The target is a bacterial carbonic anhydrase, an enzyme that interconverts carbon dioxide and bicarbonate. The site of interest spans several of its β-strands and the loops and helices beside them.

Target sequence: MPANEIVGLLPGELFVHRNVANVVVHTDLNCLSVIQFAVDVLKVRHVMVVGHYGCGGVKAALNRDRTGLVDIWLRHVRDVHDKHLALVDTLPPERQHDRLCELNVLEQVANVCQTFVIQDAWQRAQPVTVHGWIYGLRDGLMRDLGFTVHRHEDLLPNYVAALAGLQA

The starting design is a 75-residue minibinder, which the model cannot place on the target with confidence.

Starting binder sequence: DDAEILRELISELLREIRRRADDDDDDGDSFWKAFQAAAEALLDPLRERLPGGDSRFLILFSDDDGNFAIVWRRR

This is the structural model for those sequences.
């Protein structure tokens, strides 16, 4: 399956996995397997969830476009929109797309943190930090959305703070 | 700060991938070829700028074509 082709091993130092089927997390065994390998075997110290502005899939979810099987994939993004209607729908239309891109990253960070892989790593005091970043395709700038989690106890407080920071 | 250095380096990698993909990008295979070429061209500079010691990371990137993950570990 070309869309699930894993791992361009670049001299043993850079592993790439591509999964077209899902955004993130507990419903995708391929994504979970990659996180588990990175955390449990490779002992990564940072997990970065990276979205981008101008994401067509997010726009399709925002507009409630119907595209067959892709609609099932987009349901996760629509769930994010439904969860945060007030943060999105109160903005001018041109900013709603950007906000949903940001919210999707924040929700995916929370999902990564709640996986058994990350929870177990923190339980055993293995240092791993989960970050939420968003990339501007036009200007090439990576932006920190302010949702960074070093340990389980930070998850809820930092999520609440990150949501508040979007409105500032 | 390790996270700041990683953010800058990953931004450079993503820009280079997009630049190479835009030259002849008409499908997903062009993206992965551009990724491999960009990573090979930038590997040594990236390695020299990465945080020392056991700095290793996982990137979960979401784009129009789905997700991909990039894992880095030192040899």
């Amino acid at each position: 399956m070309p869309a699930n082709e894993i791992v361009g091993l670049l001299p043993g130092e850079l592993f790439v996995h591509r999964n077209v089927a899902n955004v993130v997390v507990h419903t995708d065994l391929n994504c979970l397997s990659v996180i588990q390998f990175a955390v449990d075997v490779l002992k990564v110290r940072h997990v970065m969830v990276v979205g981008h502005y101008g994401c067509g899939g997010v726009k399709a979810a925002l507009n409630r476009d119907r595209t067959g099987l892709v609609d099932i994939w987009l349901r996760h993004v629509r769930d994010v929109h439904d969860k945060h209607l007030a943060l999105v729908d109160t903005l001018p239309p041109e900013r709603q797309h950007d906000r949903l891109c940001e919210l999707n990253v924040l929700e995916q960070v929370a999902n990564v943190c709640q996986t058994f892989v990350i929870q177990d790593a923190w339980q055993r005091a293995q240092p791993v930090t989960v970050h939420g970043w968003i990339y501007g395709l036009r200007d090439g700038l990576m932006r920190d959305l302010g949702f960074t989690v070093h340990r389980h106890e930070d998850l809820l407080p930092n999520y609440v703070a990150a949501l508040a920071g979007l409105q500032a | 700060d390790d996270a700041e250095i990683l953010r800058e380096l990953i931004s450079e990698l993503l820009r280079e991938i997009r630049r190479r993909a835009d030259d002849d990008d008409d499908d997903g295979d062009s993206f992965w070829k551009a990724f491999q070429a960009a990573a090979e061209a930038l590997l040594d500079p990236l390695r020299e700028r990465l945080p020392g010691g056991d700095s290793r990371f996982l990137i979960l990137f979401s784009d129009d074509d789905g997700n991909f993950a990039i894992v880095w570990r030192r040899r």

Each step makes one or more changes to the binder and is compared with the running best, initially the starting design. Nothing here is measured: the structures are predicted, and each effect comes from comparing the computed interfaces.

Step 1. Does W32->E/N67->I make the binder–target association less stable?

Prediction: No, stability is about the same. The binder trades an aromatic side chain in its second helix for an acid, and a polar loop residue for a branched hydrophobic one. Neither version has a reliable placement, so this says little about what these positions need in a bound complex. Both changes are dropped.

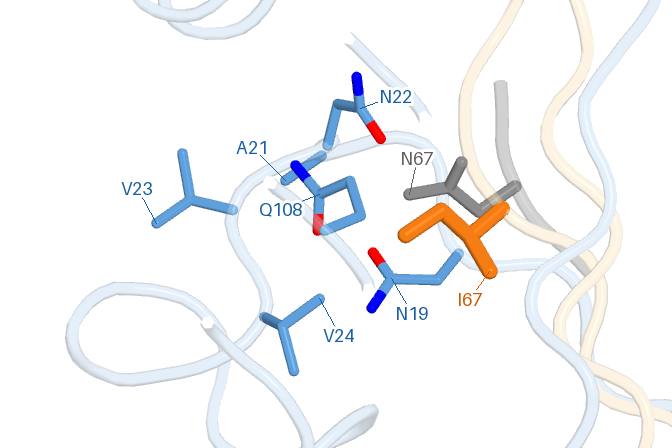
The binder's N67->I near target N19, A21 and N22, with the old side chain gray, the new one orange and target residues blue, as in every close-up. Only one of the repeated predictions is pictured each time, with dashes for its possible hydrogen bonds; a bond that most other predictions lack is treated as absent in the text.

Step 2. Is R15->Y/L58->N harmful or helpful?

Prediction: Harmful, apparently. The binder loses a positive charge from its first helix and gains an amide in its first strand. Asparagine generally suits a strand less well than leucine, which could contribute, but there is no dependable pose to consult and the changes cannot be separated. The starting design stays.

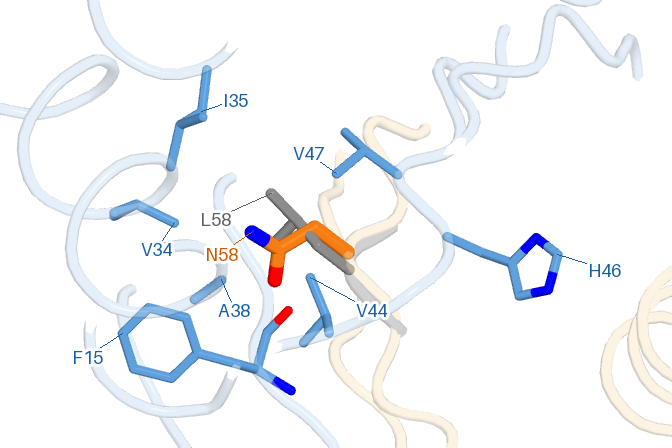
The binder's L58->N among target V34, I35, A38 and V47.

Step 3. Comment on whether R73->L favours or disfavours binding to the target.

Prediction: It does neither. A hydrophobic side chain replaces a charged one in the binder's second strand, but the placement remains too uncertain to assign contacts. The change is not kept.

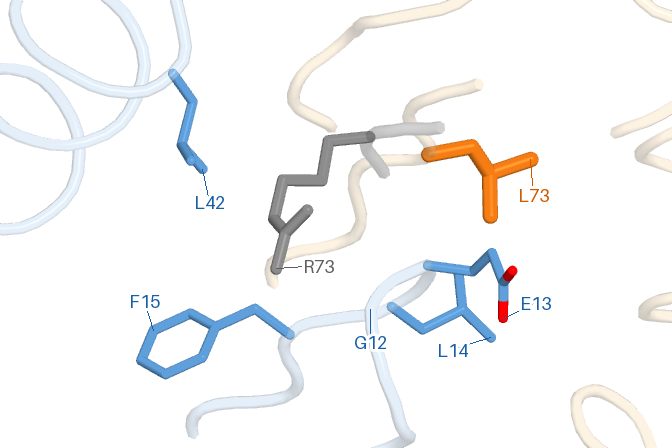
The binder's R73->L beside target E13, F15 and L42.

Step 4. Does L43->F weaken the association?

Prediction: No, it is about as stable as before. This position in the binder's second helix stays hydrophobic while becoming larger and aromatic. The model still finds no convincing arrangement, and leucine remains.

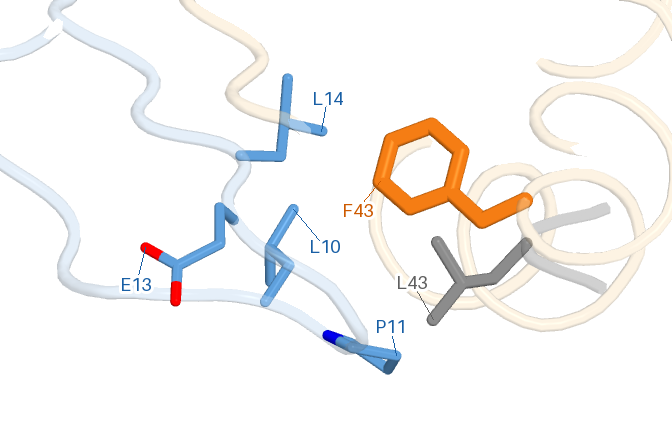
The binder's L43->F near target L10, P11, E13 and L14.

Step 5. Does E40->Q/R73->F harm or help?

Prediction: Neither, apparently. Some contacts can now be read: the binder's F73 rests against target G12 and L42, while Q40, in the second helix, finds no consistent partner. An aromatic ring is a reasonable neighbour for a leucine, but the pair brings no clear gain and is set aside.

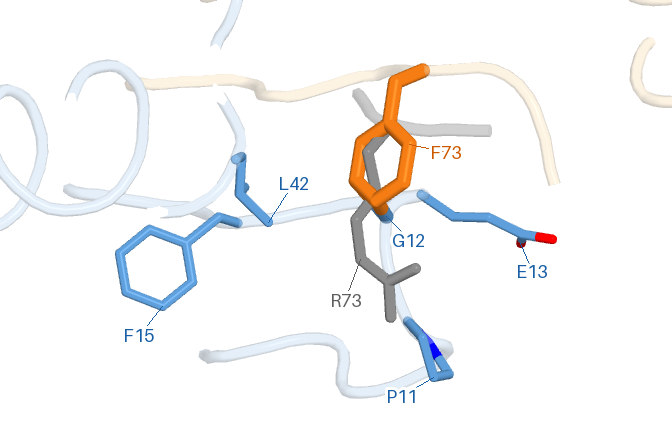
The binder's R73->F with target G12, E13, F15 and L42.

Step 6. Comment on whether G66->Y favours or disfavours binding.

Prediction: It favours binding, and this design becomes the running best. The binder now takes a definite position, yet Y66, in the loop between its strands, has no lasting contact with the target. Its own contacts therefore do not explain the gain. Replacing a flexible glycine may narrow the loop's range of shapes and help present the strands on either side.

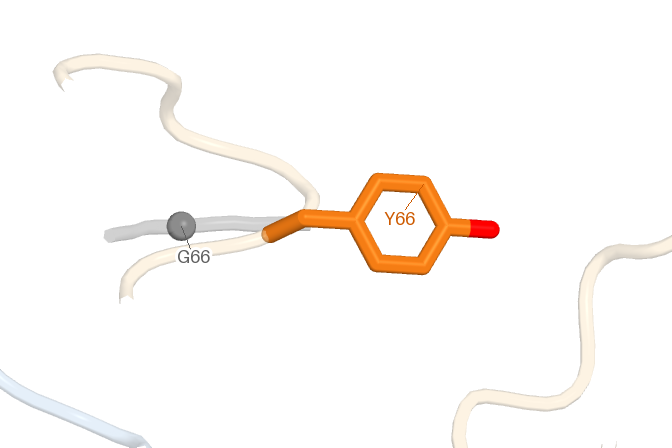
The binder's G66->Y, with the old binder laid onto the new pose and no target residue near enough to draw.

Step 7. Does N67->T make the association less stable?

Prediction: Yes, it becomes less stable. In the running best, the binder's N67 forms a backbone hydrogen bond with target N19 and lies against N19 and N22. With threonine, the placement becomes uncertain again. Threonine branches right next to the backbone and tolerates fewer turn conformations than asparagine, so it may fit this loop poorly. N67 stays.

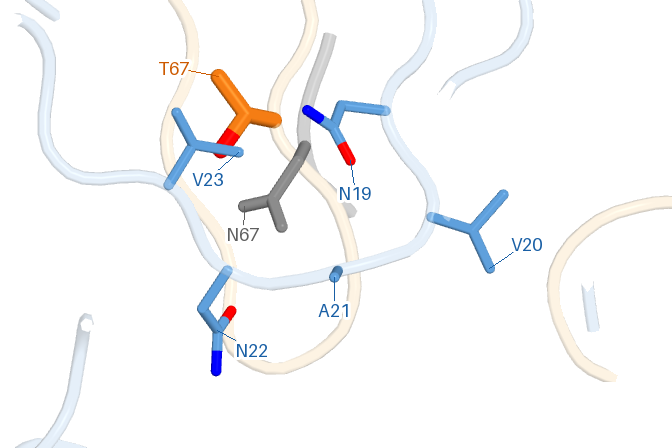
The binder's N67->T beside the target loop from N19 to V23.

Step 8. Is R7->Q/A69->G/R75->L harmful or helpful?

Prediction: Harmful, apparently, and the model no longer settles on a pose. All the replaced binder residues touch the target in the running best. R7, in the first helix, lies against target W133, M142 and D144. A69, in the second strand, pairs its backbone with target H17 and touches V20. The terminal R75 hydrogen-bonds to the backbone of target P11 and meets E13. Removing positive charges near acids could be costly, as could loosening a strand with glycine, but none can be singled out. All are discarded.

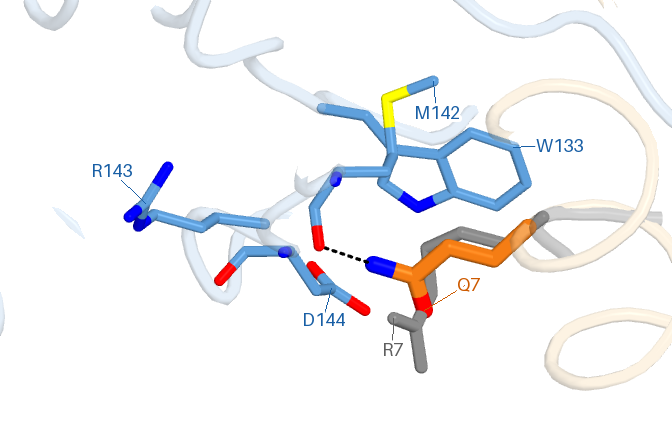
The binder's R7->Q beside target W133, M142, R143 and D144.

Step 9. Comment on whether S11->G/R56->S/D64->E favours or disfavours binding.

Prediction: It favours binding, and all three changes enter the running best. At binder loop position 56, serine preserves the packing on target V44 and the backbone pairing with R45 and H46, and adds a hydrogen bond to the R45 backbone. It also removes a positive charge from beside that arginine. The binder's longer E64 keeps a hydrogen bond to the backbone of target G57 and now lies against G57 as well as W73.

In the binder's first helix, G11 gives up the serine's hydrogen bond to the target M142 backbone and only grazes Y135, G140 and M142. Elsewhere, binder R15 reaches target Y135 and binder L58 reaches target V34, while binder I59 and V71 lose target M48 and F15, respectively. The gain belongs to the set as a whole.

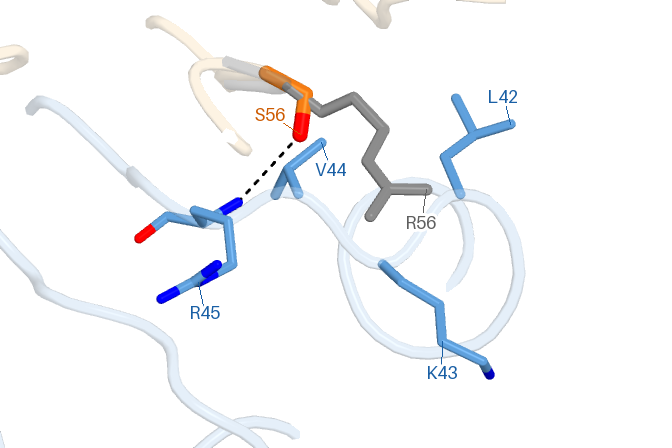
The binder's R56->S beside target L42, K43, V44 and R45.

Step 10. Does D54->L/S56->Y/R73->F destabilize the complex?

Prediction: Yes, by a large margin. In the loop before the binder's first strand, L54 cannot make the salt bridge that D54 forms with target R45. The bulky Y56 still touches target V44, but loses the backbone pairing with H46 and the serine's extra bond to R45. Binder F73 merely brushes target E13 and L14, whereas R73 pairs with the E13 backbone and leans on L42. The whole binder shifts, probably because both strands lose anchoring at once. None of these changes is kept.

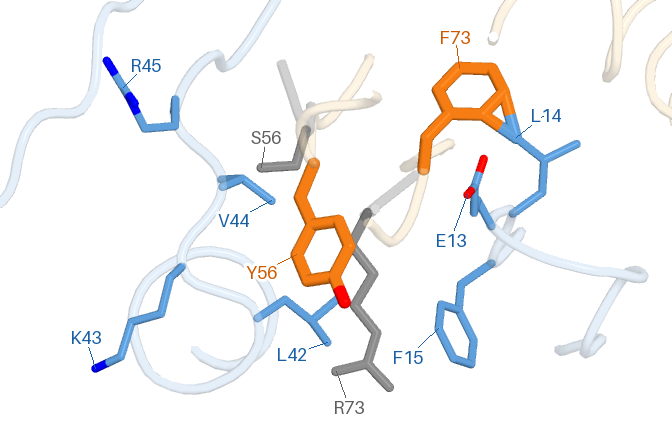
The binder's S56->Y/R73->F with target E13, L14, L42, V44 and R45.

Step 11. On the current running best, is N67->T harmful or helpful?

Prediction: Harmful, apparently. The binder's N67 here pairs its backbone with target N19 and V20. Threonine keeps the N19 bond, touches V20 and A21 and hydrogen-bonds to the A21 backbone, but loses the V20 pairing. Binder F61 and V71 gain packing, yet nearby S62, D63 and E64 lose contacts with target N104, N22 and G57, respectively. As in step 7, the branched residue seems to disturb the loop, and asparagine is retained.

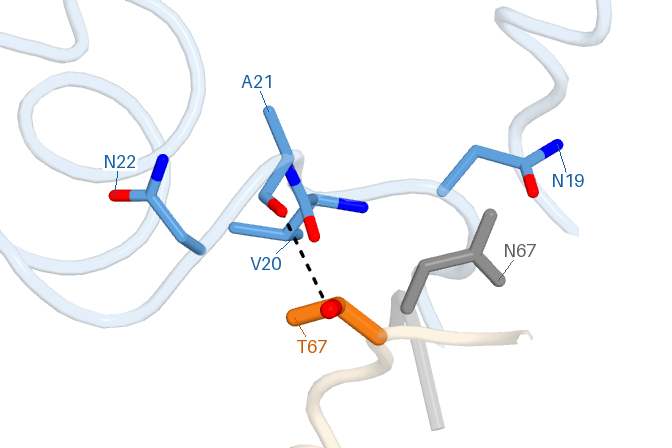
The binder's N67->T with target N19, V20, A21 and N22.

Step 12. Comment on whether I59->M/R74->P favours or disfavours binding.

Prediction: It favours binding, and the pair joins the running best. In the binder's first strand, I59 touches only target V50, while the longer, more flexible methionine reaches M48 too. Binder position 74 has no regular partner as either arginine or proline. Binder F61, N67 and V71 also gain packing on target H52, A21 and F15, respectively, although a few loop contacts lapse. Better coverage of the hydrophobic strand is a plausible cause, but proline may contribute by stiffening the binder's tail.

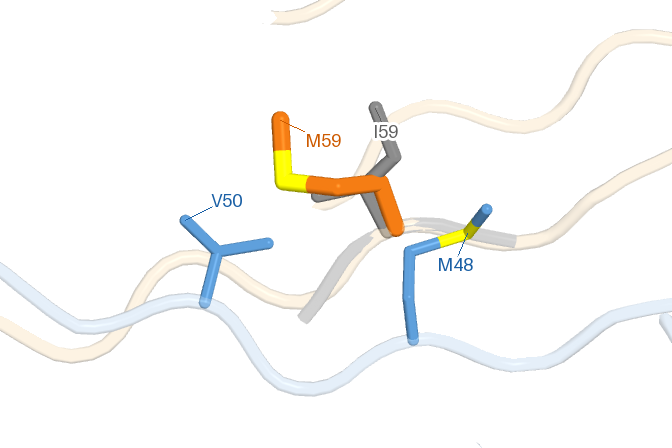
The binder's I59->M against target M48 and V50.

Step 13. Does F35->M/N67->V make the association less stable?

Prediction: Yes, stability falls. In the binder's second helix, M35 contacts target V16 just as phenylalanine does. Binder V67 keeps the backbone bond to target N19 but moves its packing from A21 to N22. New contacts elsewhere, including binder W32 on target H17, do not compensate. Valine branches like threonine, which makes it a suspect, though methionine is not tested alone. Both are dropped.

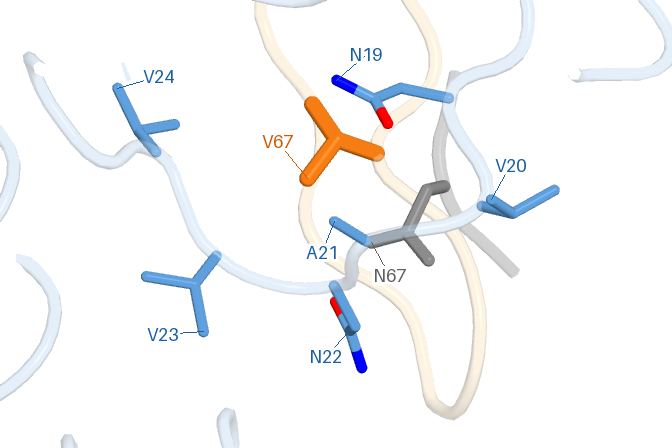
The binder's N67->V beside the target stretch from N19 to V24.

Step 14. Does E64->H/A69->I harm or help?

Prediction: It appears to harm. Binder H64 still touches target G57, but loses the hydrogen bond to its backbone and the contact with W73. Binder I69 keeps its backbone pairing with target H17 and adds packing on H17 and V34. Binder Y66 and F68 reach target R18, while binder L60 and N67 lose target C31 and A21. The added packing may come at the price of the loop's fit, and the running best stands.

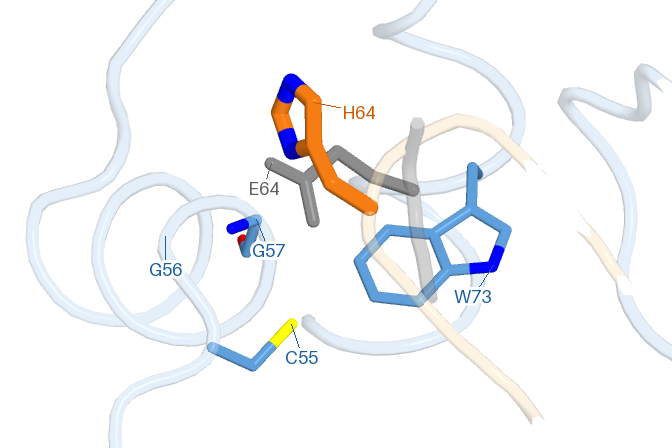
The binder's E64->H near target C55, G56, G57 and W73.

Step 15. Comment on whether F61->Y favours or disfavours binding.

Prediction: It does neither. Either ring, in the binder's first strand, lies against target V50 and H52, and the added hydroxyl finds no hydrogen-bond partner on the target. Binder V71 loses touch with target A38 at little apparent cost. Phenylalanine stays.

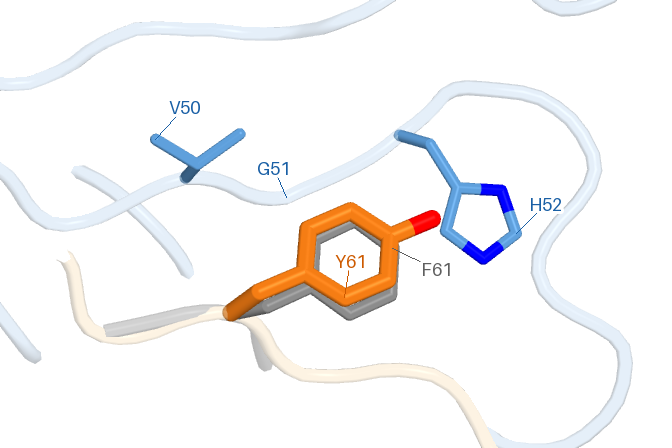
The binder's F61->Y against target V50, G51 and H52.

Step 16. Does M59->I/N67->V/R73->K weaken the association?

Prediction: Yes, it becomes much less stable. Binder I59 gives up target M48, and V67 keeps its bond to target N19 but loses A21. Binder K73 preserves the arginine's contacts with target E13 and L42 and adds a hydrogen bond to the L42 backbone. Despite small gains elsewhere, binder L60 loses target C31 and binder D63 loses its hydrogen bond to target H52. The pattern points to positions 59 and 67 without isolating either, and the set is rejected.

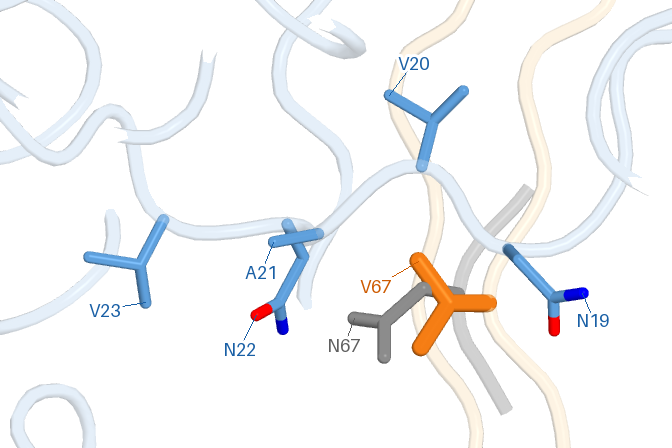
The binder's N67->V with target N19, V20, A21, N22 and V23.

Step 17. Is L6->F/R18->I harmful or helpful?

Prediction: Neither, apparently. Both residues, in the binder's first helix, exchange partners. Position 6 moves from target H46 to W133, and position 18 from target L137 to Y135. Binder D54 and V71 lose contacts with target H46 and A38. The trades seem to roughly cancel, and the changes are not adopted.

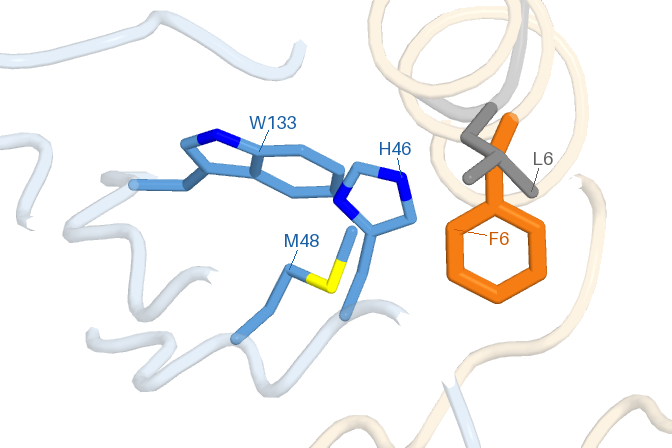
The binder's L6->F near target H46, M48 and W133.

Step 18. Comment on whether F35->L favours or disfavours binding.

Prediction: It strongly favours binding, and the change is kept. Leucine touches target V16, as phenylalanine does, so the visible differences lie elsewhere. In the same helix, binder W32 reaches target N19 and binder L43 reaches target E13, while binder N67 gains a hydrogen bond to the target V20 backbone. The smaller side chain may let the helix sit closer. Methionine in step 13 brings no such gain, but it has a different shape and comes with N67->V.

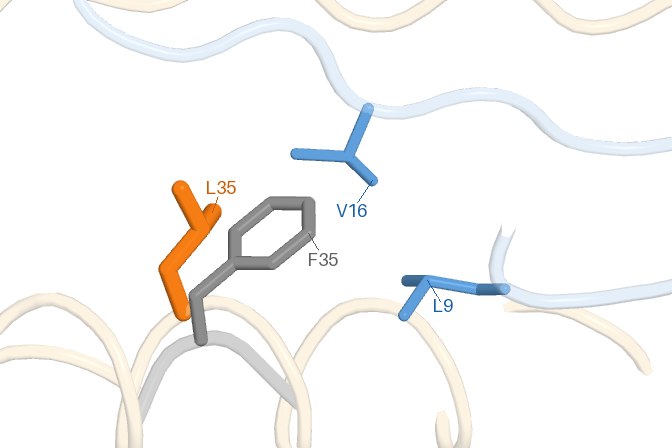
The binder's F35->L near target L9 and V16.

This design is the best overall. It carries S11->G/F35->L/R56->S/I59->M/D64->E/G66->Y/R74->P, has a confidently modelled interface, and is predicted to bind far better than the starting design.

Final binder sequence: DDAEILRELIGELLREIRRRADDDDDDGDSFWKALQAAAEALLDPLRERLPGGDSSFLMLFSDEDYNFAIVWRPR

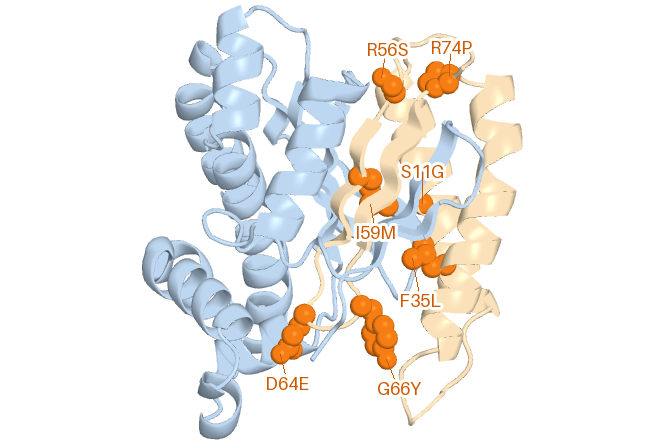
The whole final complex, with the target pale blue, the binder pale orange and the side chains that differ from the start as orange spheres.

The predictions favour a binder that pairs its backbone with two stretches of the target: binder residues 56 to 62 along target R45 to V50, and binder residues 67 to 73 along target N19 back to E13. These strands carry hydrophobic side chains. Binder L58 and L60 meet target I35, binder V71 meets target F15, a long flexible residue at 59 spans target M48 and V50, and either phenylalanine or tyrosine at 61 covers target V50 and H52.

The helices complete the interface. In the first, binder R7 forms a salt bridge with target D144, and I10 and L14 cover target M142. In the second, leucine is preferred to phenylalanine at 35, against target V16, and binder R47 pairs with target E13. In the loops, the favoured designs have an acid at 54 facing target R45, a small polar residue at 56, glutamate at 64, tyrosine in place of glycine at 66, and asparagine at 67.

The clearest thing to avoid is a β-branched residue at binder position 67 once the loop is seated. With less certainty, because these changes come in groups, the predictions also discourage bulk at 56, glycine within the second strand, and removing the charges that face target R45 and D144.